The target is an archaeal tetratricopeptide repeat protein, a member of a family built from stacked pairs of helices. Its site is a mostly helical surface near the start of the chain, and the binder is an antibody Fv made of VH and VL.

Target sequence: MEQENHPLDGDLELKAREARVYVIAGEGYLKERWYSQADSCFYNALLLQPDNLDANLGIGQIHLESRAYAKAAERFQKALDLNPEHTRAQKCYTLAMELNAESKDDHTSSIRRIYEADVSEKTVN

Starting design: VH: QVQLLESGAVLARPGTSVKISCKASGFIFRGDQVHWVKQRPGQGLEWIGGNNLDTGETMYDPKFQGRVTITADTSTSTVFMELSSLRSEDTAVYYCARTALLSLQYWGQGTLVTVSS VL: DIQMTQSPSSLSASVGDRVTITCKASQDVSNFLSWYQQKPEKAPKSLIYYASYLADGVPSRFSGSGSGTDYTLTISSLQPEDFATYYCLQTLPGPWTFGGGTKVEIK

Co-folded model of the target and the binder:
Amino acid sequence: MEQENHPLDGDLELKAREARVYVIAGEGYLKERWYSQADSCFYNALLLQPDNLDANLGIGQIHLESRAYAKAAERFQKALDLNPEHTRAQKCYTLAMELNAESKDDHTSSIRRIYEADVSEKTVN
Amino acid sequence: QVQLLESGAVLARPGTSVKISCKASGFIFRGDQVHWVKQRPGQGLEWIGGNNLDTGETMYDPKFQGRVTITADTSTSTVFMELSSLRSEDTAVYYCARTALLSLQYWGQGTLVTVSS
Amino acid sequence: DIQMTQSPSSLSASVGDRVTITCKASQDVSNFLSWYQQKPEKAPKSLIYYASYLADGVPSRFSGSGSGTDYTLTISSLQPEDFATYYCLQTLPGPWTFGGGTKVEIK
Repeated sequence: MEQENHPLDGDLELKAREARVYVIAGEGYLKERWYSQADSCFYNALLLQPDNLDANLGIGQIHLESRAYAKAAERFQKALDLNPEHTRAQKCYTLAMELNAESKDDHTSSIRRIYEADVSEKTVN
Repeated sequence: QVQLLESGAVLARPGTSVKISCKASGFIFRGDQVHWVKQRPGQGLEWIGGNNLDTGETMYDPKFQGRVTITADTSTSTVFMELSSLRSEDTAVYYCARTALLSLQYWGQGTLVTVSS
Repeated sequence: DIQMTQSPSSLSASVGDRVTITCKASQDVSNFLSWYQQKPEKAPKSLIYYASYLADGVPSRFSGSGSGTDYTLTISSLQPEDFATYYCLQTLPGPWTFGGGTKVEIK
């Protein structure tokens, strides 16, 4: 009855469900600043769905908060490649590029405000 | 199919130590962890501690801190739990379990440790 | 440390009954909570992960719900193979905690 091998459609649906759980959990970890756990969740979402936009946004946010601005810009660019009209991806990409050029630490609150606004909006929806 | 294979039952005397193993091959997700769970006869499940297979980081229930050591040998995909200064209340089945999807999805068969004087 | 209060500790039910088991955490566990079934002399089996998702191969009569500090496992129509002990587990970063268990017995 219970088979390890699902039908092709069932397998794809299972992967999508599991990737969504990893994204949601990763965002929960990130909200609480559990960066290592969040990173693992987003990576696992990408393992299941290589083109997961929200996972790329999550990893980009982790890079921003760790001051890896070039890597953050790279991830936000991947999100923009998937959806060029994504507002948060546009804002975060611009911020990552600006911070990369400036090499300053005084932008931490701006980074966090963009993330928290986005997460709150998705939770309400 | 992921399987966790624990070492065999142990009969030990009080005051000694026991080291049990859990072979945890076949995994793919980042941040996967192996955890140890104690169950005394007729009692509930009790978390002992865990090991992150990627980082080597360990974590223990405070009740076991100082008496338990969890280690891993990544070359053999094997996790170990050593419990020292054995007492009669350490008589229990010890399960290893592995995370996936934020929970303990895979469980070993359990290792019975019997501590008798 | 997070305390998990699981209730009831035991219950008696008949085949076909709706069974509800609850776990209450001493603080918000943000859906990092899972449910397990254990039959005598057997290792536990995963039922529900991340509060409400069915583990692979688990019958749809099982469901999980809740958020924050309050979580519920429901069996919509109890079957003979469901007589077992059930446990919740919180898995926030830091030490993990099982609930005390709920033994579901035949009436």

Numbering runs sequentially along each chain and follows no antibody scheme. Everything said here about structures and binding comes from computed predictions, not from measurements.

At the start, VH CDR-H1 meets target Asp39, Ser40, Tyr43, Asn44 and Leu48, while CDR-H3 lies against target Tyr22, Ala25 and Tyr29. VL touches target Val21, Ile24, Tyr29 and Trp34. Each variant is made from the incumbent, the best design so far, and compared with it.

## Variant 1

What happens on changing VL tyrosine 50 to histidine and VL tyrosine 53 to glycine, both in CDR-L2?

Prediction: The variant binds worse, so the starting design stays. VL Tyr50 rests on target Ile24, which VL Tyr53 also grazes. In the shifted pose, histidine meets target Val21 instead and glycine makes no lasting contact. Uncovering the hydrophobic Ile24 is a plausible cost.

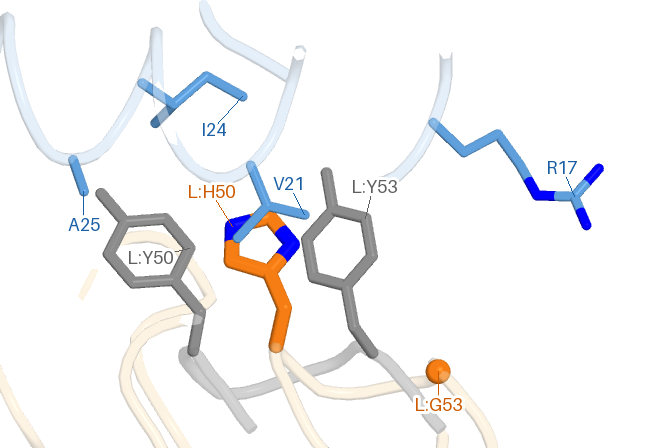
VL tyrosine 50 to histidine and tyrosine 53 to glycine near target Val21 and Ile24, with old side chains gray, new ones orange and target residues blue. Each close-up shows one of several predicted models, with close polar atoms joined by dashes; some don't hold up in repeat predictions, and the text doesn't count them.

## Variant 2

How does the design fare with VL phenylalanine 32 to alanine in CDR-L1 and VL tyrosine 49 to histidine in the framework?

Prediction: It binds far worse and is dropped. VL Phe32 normally covers target Tyr29, and VL Tyr49 covers target Val21. The variant cannot be placed reliably, so its contacts are unknown, though both substitutions remove nonpolar surface.

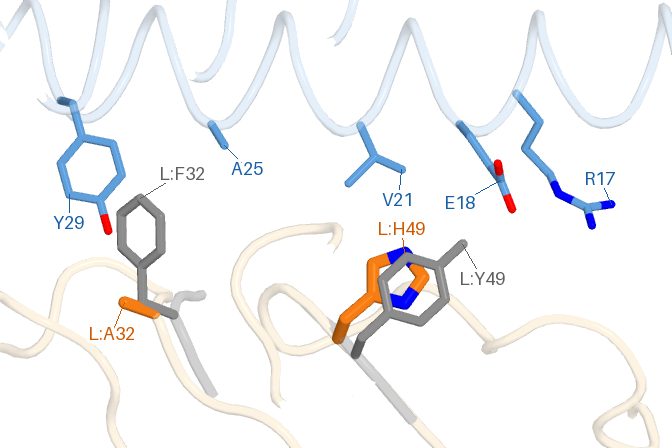
VL phenylalanine 32 to alanine and tyrosine 49 to histidine, with target Val21 and Tyr29.

## Variant 3

What follows from VH arginine 30 to tyrosine in CDR-H1, together with VL phenylalanine 32 to leucine?

Prediction: Binding is worse, and the incumbent stands. The pose moves. Tyrosine keeps the arginine's contact with target Tyr43 and backbone hydrogen bond to target Asn44, but loses target Ser40 and the salt bridge to target Asp39. Leucine fails to hold target Tyr29 as VL Phe32 does. Either loss could matter.

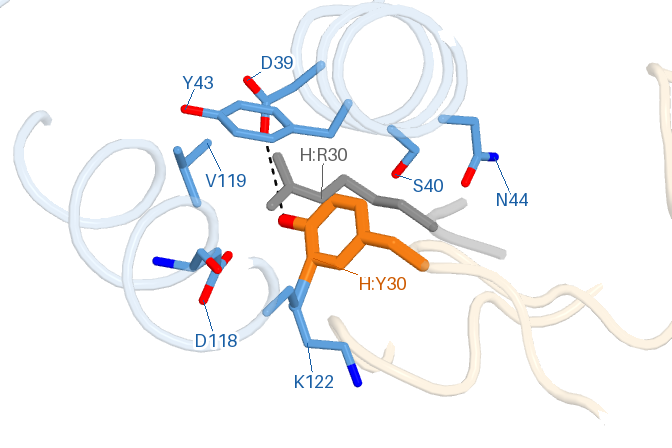
VH arginine 30 to tyrosine near target Asp39, Tyr43 and Asn44, with the old binder overlaid on the new pose.

## Variant 4

What is the effect of VH glycine 31 to threonine in CDR-H1 and VH leucine 102 to tyrosine in CDR-H3?

Prediction: This pair binds far worse and is set aside. VH Gly31 only brushes target Ser40, while VH Leu102 sits against target Ala25 and Tyr29. Both replacements are larger, so crowding is possible, but no dependable pose emerges to show it.

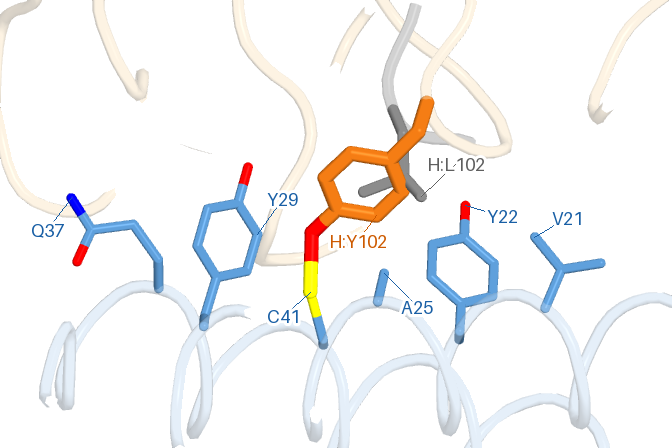
VH leucine 102 to tyrosine, with target Tyr22, Ala25 and Tyr29.

## Variant 5

How do VH glutamine 105 to lysine in CDR-H3 and VL glycine 94 to serine in CDR-L3 affect binding?

Prediction: The result is worse binding, and neither is kept. Neither position holds the target steadily, before or after. As the pose shifts, VL Leu92 gains target Tyr29 and VH Phe29 loses target Leu48. The effect seems indirect, perhaps because serine restricts a loop that glycine leaves flexible.

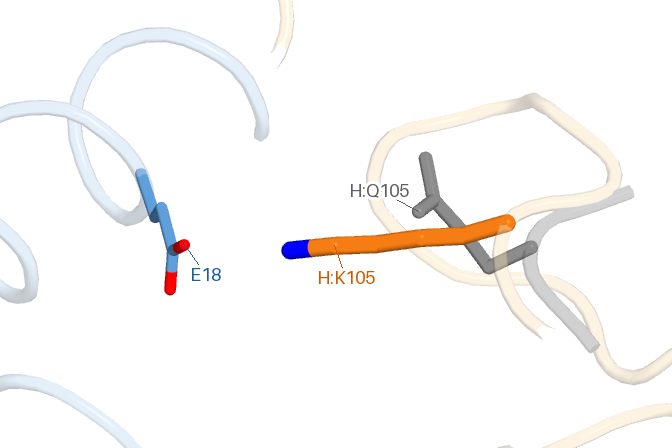
VH glutamine 105 to lysine, with target Glu18.

## Variant 6

What comes of VH leucine 102 to proline, paired with VL serine 30 to lysine in CDR-L1?

Prediction: The variant binds better and becomes the incumbent, carrying both substitutions forward. VL Ser30 has no stable partner, whereas lysine lies against target Glu32 and forms a salt bridge with it. Proline keeps target Ala25, gives up target Tyr29 and may stiffen CDR-H3. In the adjusted pose, VL Phe32 and Leu92 reach target Trp34, and VL Tyr49 reaches target Ile24. The new charge pair and wider packing may both contribute.

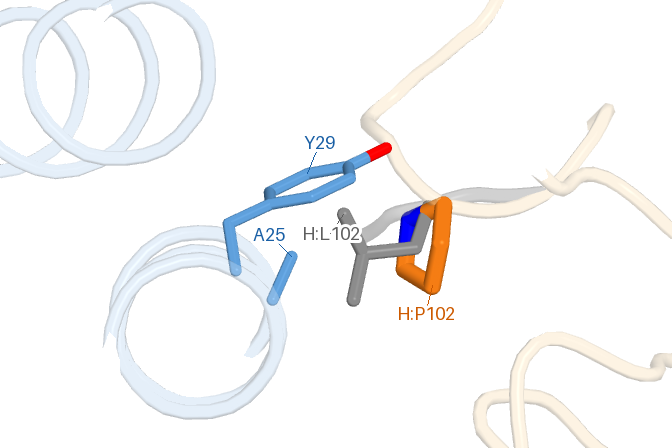
VH leucine 102 to proline beside target Ala25 and Tyr29, with the old binder superimposed on the new pose.

## Variant 7

What if VH threonine 99 to phenylalanine in CDR-H3 accompanies VL lysine 30 to serine?

Prediction: It binds worse, leaving the incumbent in place. Serine still touches target Glu32 but cannot form the salt bridge. Phenylalanine just grazes target Tyr29, where threonine has no steady contact, and VH Arg98 gains a hydrogen bond to target Tyr22. These gains apparently do not repay the lost charge pair.

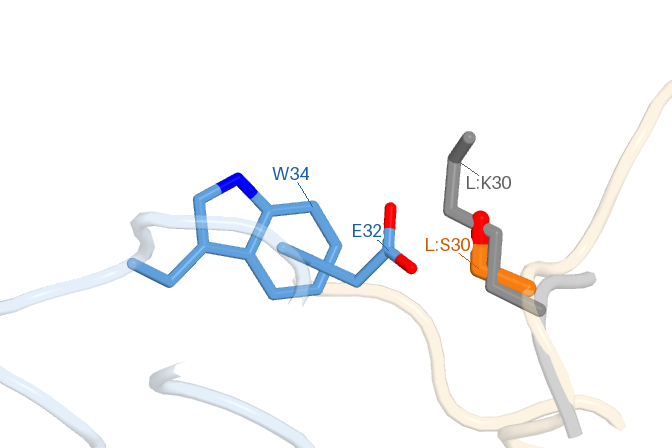
VL lysine 30 to serine, with target Glu32 and Trp34.

## Variant 8

How does CDR-L1 respond to VL lysine 30 to arginine and VL phenylalanine 32 to arginine?

Prediction: Far worse binding rules this variant out, and its pose is uncertain. Arginine could in principle pair with target Glu32 as lysine does. The likelier problem is replacing VL Phe32, whose ring lies against target Gly28, Tyr29 and Trp34, with a charged group, though the two substitutions are not separated.

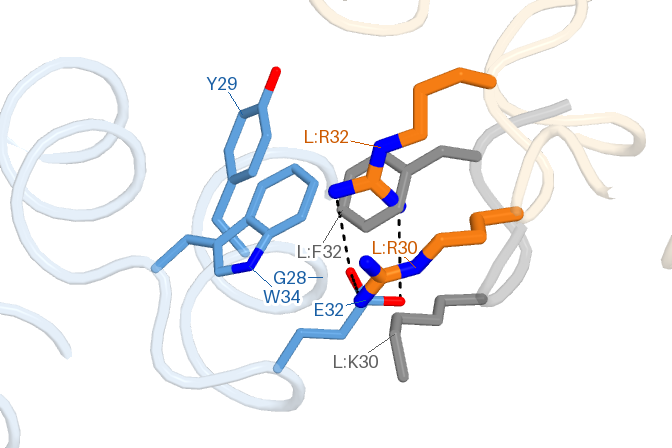
VL lysine 30 to arginine and phenylalanine 32 to arginine, with target Gly28, Tyr29, Glu32 and Trp34.

## Variant 9

What results from VH arginine 30 to lysine and VL proline 93 to threonine in CDR-L3?

Prediction: The design binds far worse and is not kept. Lysine preserves the charge and the backbone hydrogen bond to target Asn44, yet loses target Tyr43 and the Asp39 salt bridge, suggesting that arginine's reach and flat tip matter. Threonine loses proline's contact with target Trp34. VL Phe32 also leaves Trp34, and VH Phe29 leaves Asn44.

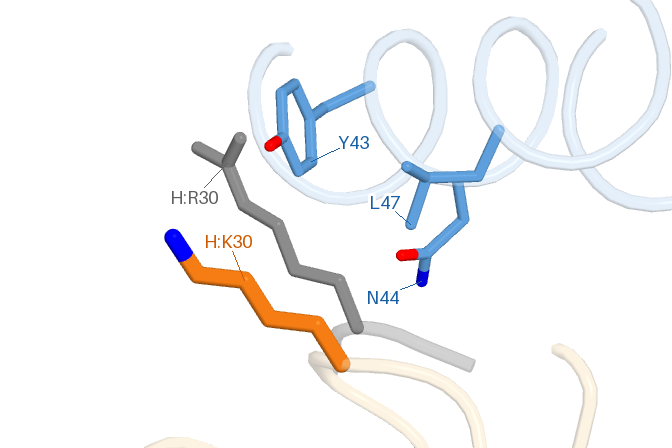
VH arginine 30 to lysine near target Tyr43 and Asn44, with the old binder overlaid on the new pose.

## Variant 10

Where do VH aspartate 32 to phenylalanine in CDR-H1 and VL tyrosine 50 to leucine leave the design?

Prediction: They leave it binding worse, so the incumbent holds. Phenylalanine loses the aspartate's faint contact with target Tyr22. Leucine keeps target Ile24 but not Gly28, a residue with no side chain that a flat ring can approach closely. The pose also shifts, parting VH Phe29 from target Leu48.

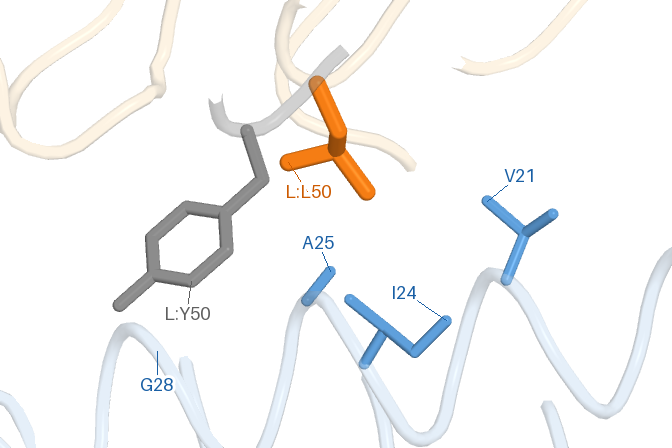
VL tyrosine 50 to leucine, with target Ile24 and Gly28.

## Variant 11

What do VL tyrosine 53 to glutamate and VL leucine 92 to phenylalanine in CDR-L3 do?

Prediction: Binding is far worse, and both are discarded. VL position 53 still touches target Ile24, and VL position 92 still touches target Trp34, so the contacts do not explain the drop. A charge beside isoleucine or a bulkier ring beside tryptophan might fit poorly.

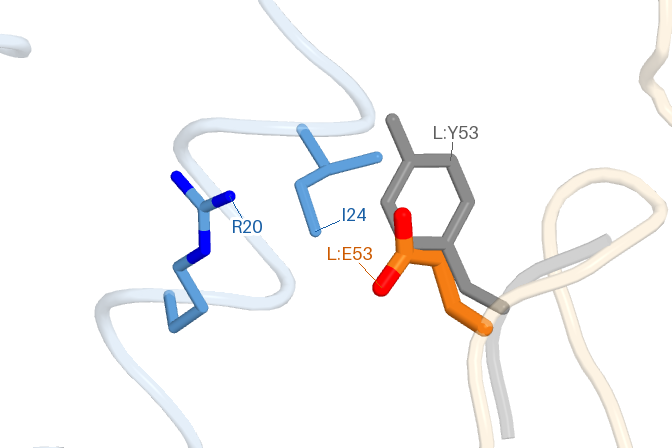
VL tyrosine 53 to glutamate, with target Arg20 and Ile24.

## Variant 12

How does VH phenylalanine 29 to tyrosine in CDR-H1 fare alongside VH threonine 99 to phenylalanine?

Prediction: This variant binds better, and both substitutions enter the new incumbent. Tyrosine keeps the phenylalanine's packing against target Tyr22, Asn44, Leu47 and Leu48, while VH Phe99 again only skims target Tyr29. So small a change in contacts leaves the gain unexplained. VH Phe99 is at least tolerated, which points toward the lost lysine as the cost in variant 7.

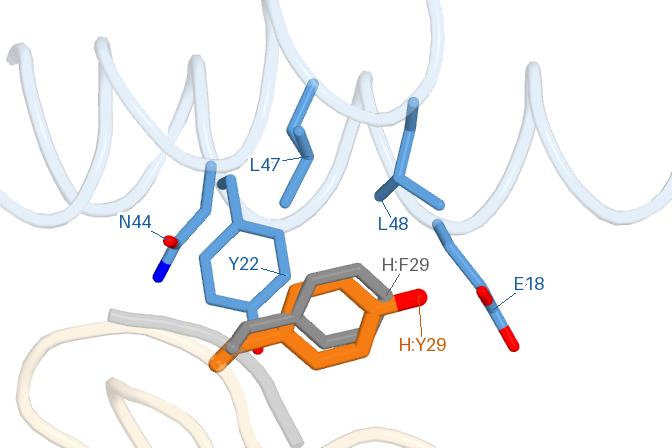
VH phenylalanine 29 to tyrosine, with target Tyr22, Asn44, Leu47 and Leu48.

## Variant 13

What happens with VH tyrosine 29 to glutamine and VL lysine 30 to phenylalanine?

Prediction: The variant binds far worse, and the incumbent remains. Of the tyrosine's partners, glutamine retains only target Leu48. Phenylalanine touches target Glu32 and Trp34 as lysine does, but without the salt bridge. VH Phe27 also loses target Leu47, VH Arg30 loses target Ser40, and VH Leu101 trades target Tyr29 for Tyr22. Both aromatic packing and charge pairing appear to suffer.

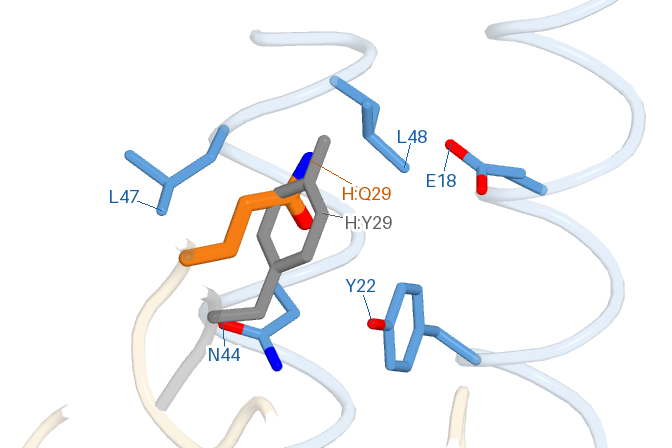
VH tyrosine 29 to glutamine, with target Tyr22, Asn44, Leu47 and Leu48.

## Variant 14

And if VH tyrosine 29 to glutamine comes with VH proline 102 to tyrosine?

Prediction: That combination binds far worse and is rejected. Glutamine exchanges the ring's broad packing for a hydrogen bond to target Tyr22. VH Tyr102 keeps target Ala25, hydrogen bonds to its backbone and adds target Tyr29. The pose shifts, however, moving VH Leu101 from target Tyr29 and Cys41 to Val21 and Tyr22. The new hydrogen bonds seem a poor substitute for the previous fit.

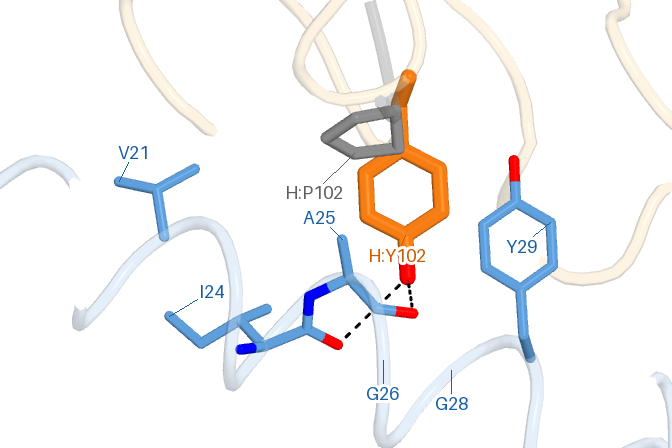
VH proline 102 to tyrosine, with target Ala25 and Tyr29.

## Variant 15

What is the outcome of VH tyrosine 106 to leucine in CDR-H3 plus VL tyrosine 50 to leucine?

Prediction: Binding is worse, so neither carries forward. VH position 106 loses its light touch on target Glu18, although VH Tyr29 gains a hydrogen bond there. VL Leu50 keeps target Ile24 and exchanges Gly28 for Ala25, while VL Lys30 slips off target Trp34. As in variant 10, leucine seems unable to cover what the ring covers.

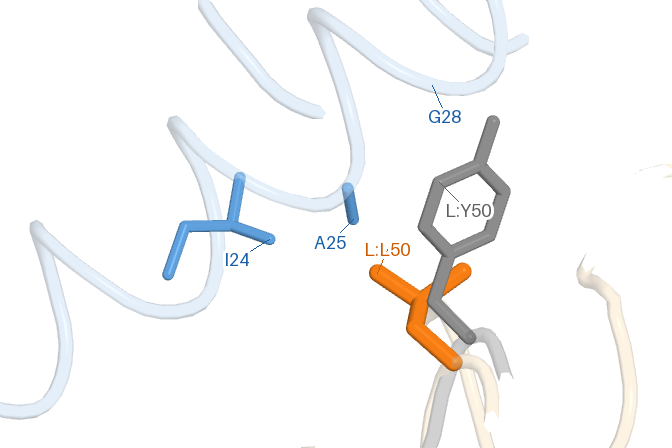
VL tyrosine 50 to leucine, with target Ile24, Ala25 and Gly28.

## Variant 16

What follows from VH glutamine 105 to lysine with VL tryptophan 96 to alanine in CDR-L3?

Prediction: The variant binds better and takes over with both substitutions. Glutamine only grazes target Val21, whereas lysine forms a salt bridge with target Glu18. VL position 96 has no steady target contact either way, but removing its bulk may let CDR-H3 settle, as VH Pro102 gains target Tyr29. The same lysine finds no partner in variant 5, so its value probably depends on its surroundings.

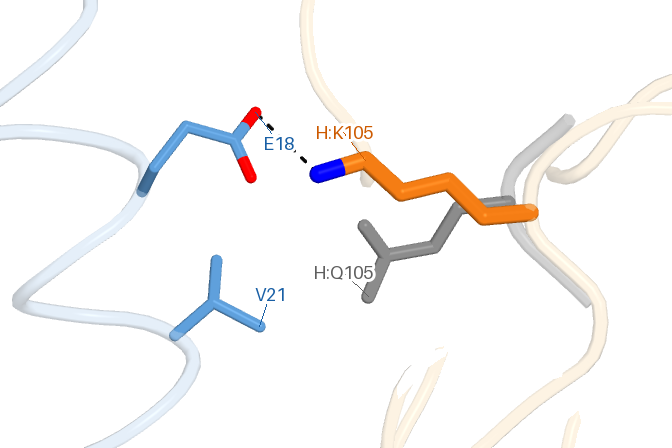
VH glutamine 105 to lysine, with target Glu18 and Val21.

## What the target wants

Variant 16 is the best design overall. It has a confidently modelled interface and is predicted to bind far better than the start. Its new residues are VH Tyr29, Phe99, Pro102 and Lys105, and VL Lys30 and Ala96.

Final design: VH: QVQLLESGAVLARPGTSVKISCKASGFIYRGDQVHWVKQRPGQGLEWIGGNNLDTGETMYDPKFQGRVTITADTSTSTVFMELSSLRSEDTAVYYCARFALPSLKYWGQGTLVTVSS VL: DIQMTQSPSSLSASVGDRVTITCKASQDVKNFLSWYQQKPEKAPKSLIYYASYLADGVPSRFSGSGSGTDYTLTISSLQPEDFATYYCLQTLPGPATFGGGTKVEIK

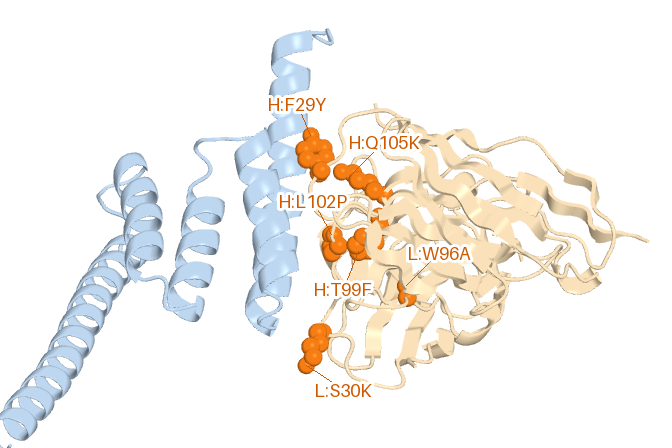
The final complex, with the target pale blue, the binder pale orange and side chains that differ from the start as orange spheres.

Substitutions come in pairs, so individual preferences are inferences. The predictions favor aromatic rings on the target's nonpolar patches: VH Tyr29 against Tyr22, Asn44, Leu47 and Leu48; VL Phe32 against Gly28, Tyr29 and Trp34; and VL Tyr49, Tyr50 and Tyr53 over Val21 and Ile24. Smaller nonpolar side chains complete the fit, with VH Leu101 and Pro102 around target Ala25, Tyr29 and Cys41, and VL Leu92 and Pro93 on target Trp34.

They also favor opposite charges around this core. VH Arg30 pairs with target Asp39, VL Lys30 with target Glu32, VH Lys105 with target Glu18, and VL Asp56 with target Arg17.

The predictions argue against replacing the interface rings with small, aliphatic or charged residues, or with glutamine at VH position 29. They also disfavor tyrosine at VH position 102, removing the charge at VL position 30, and assuming that lysine can stand in for VH Arg30.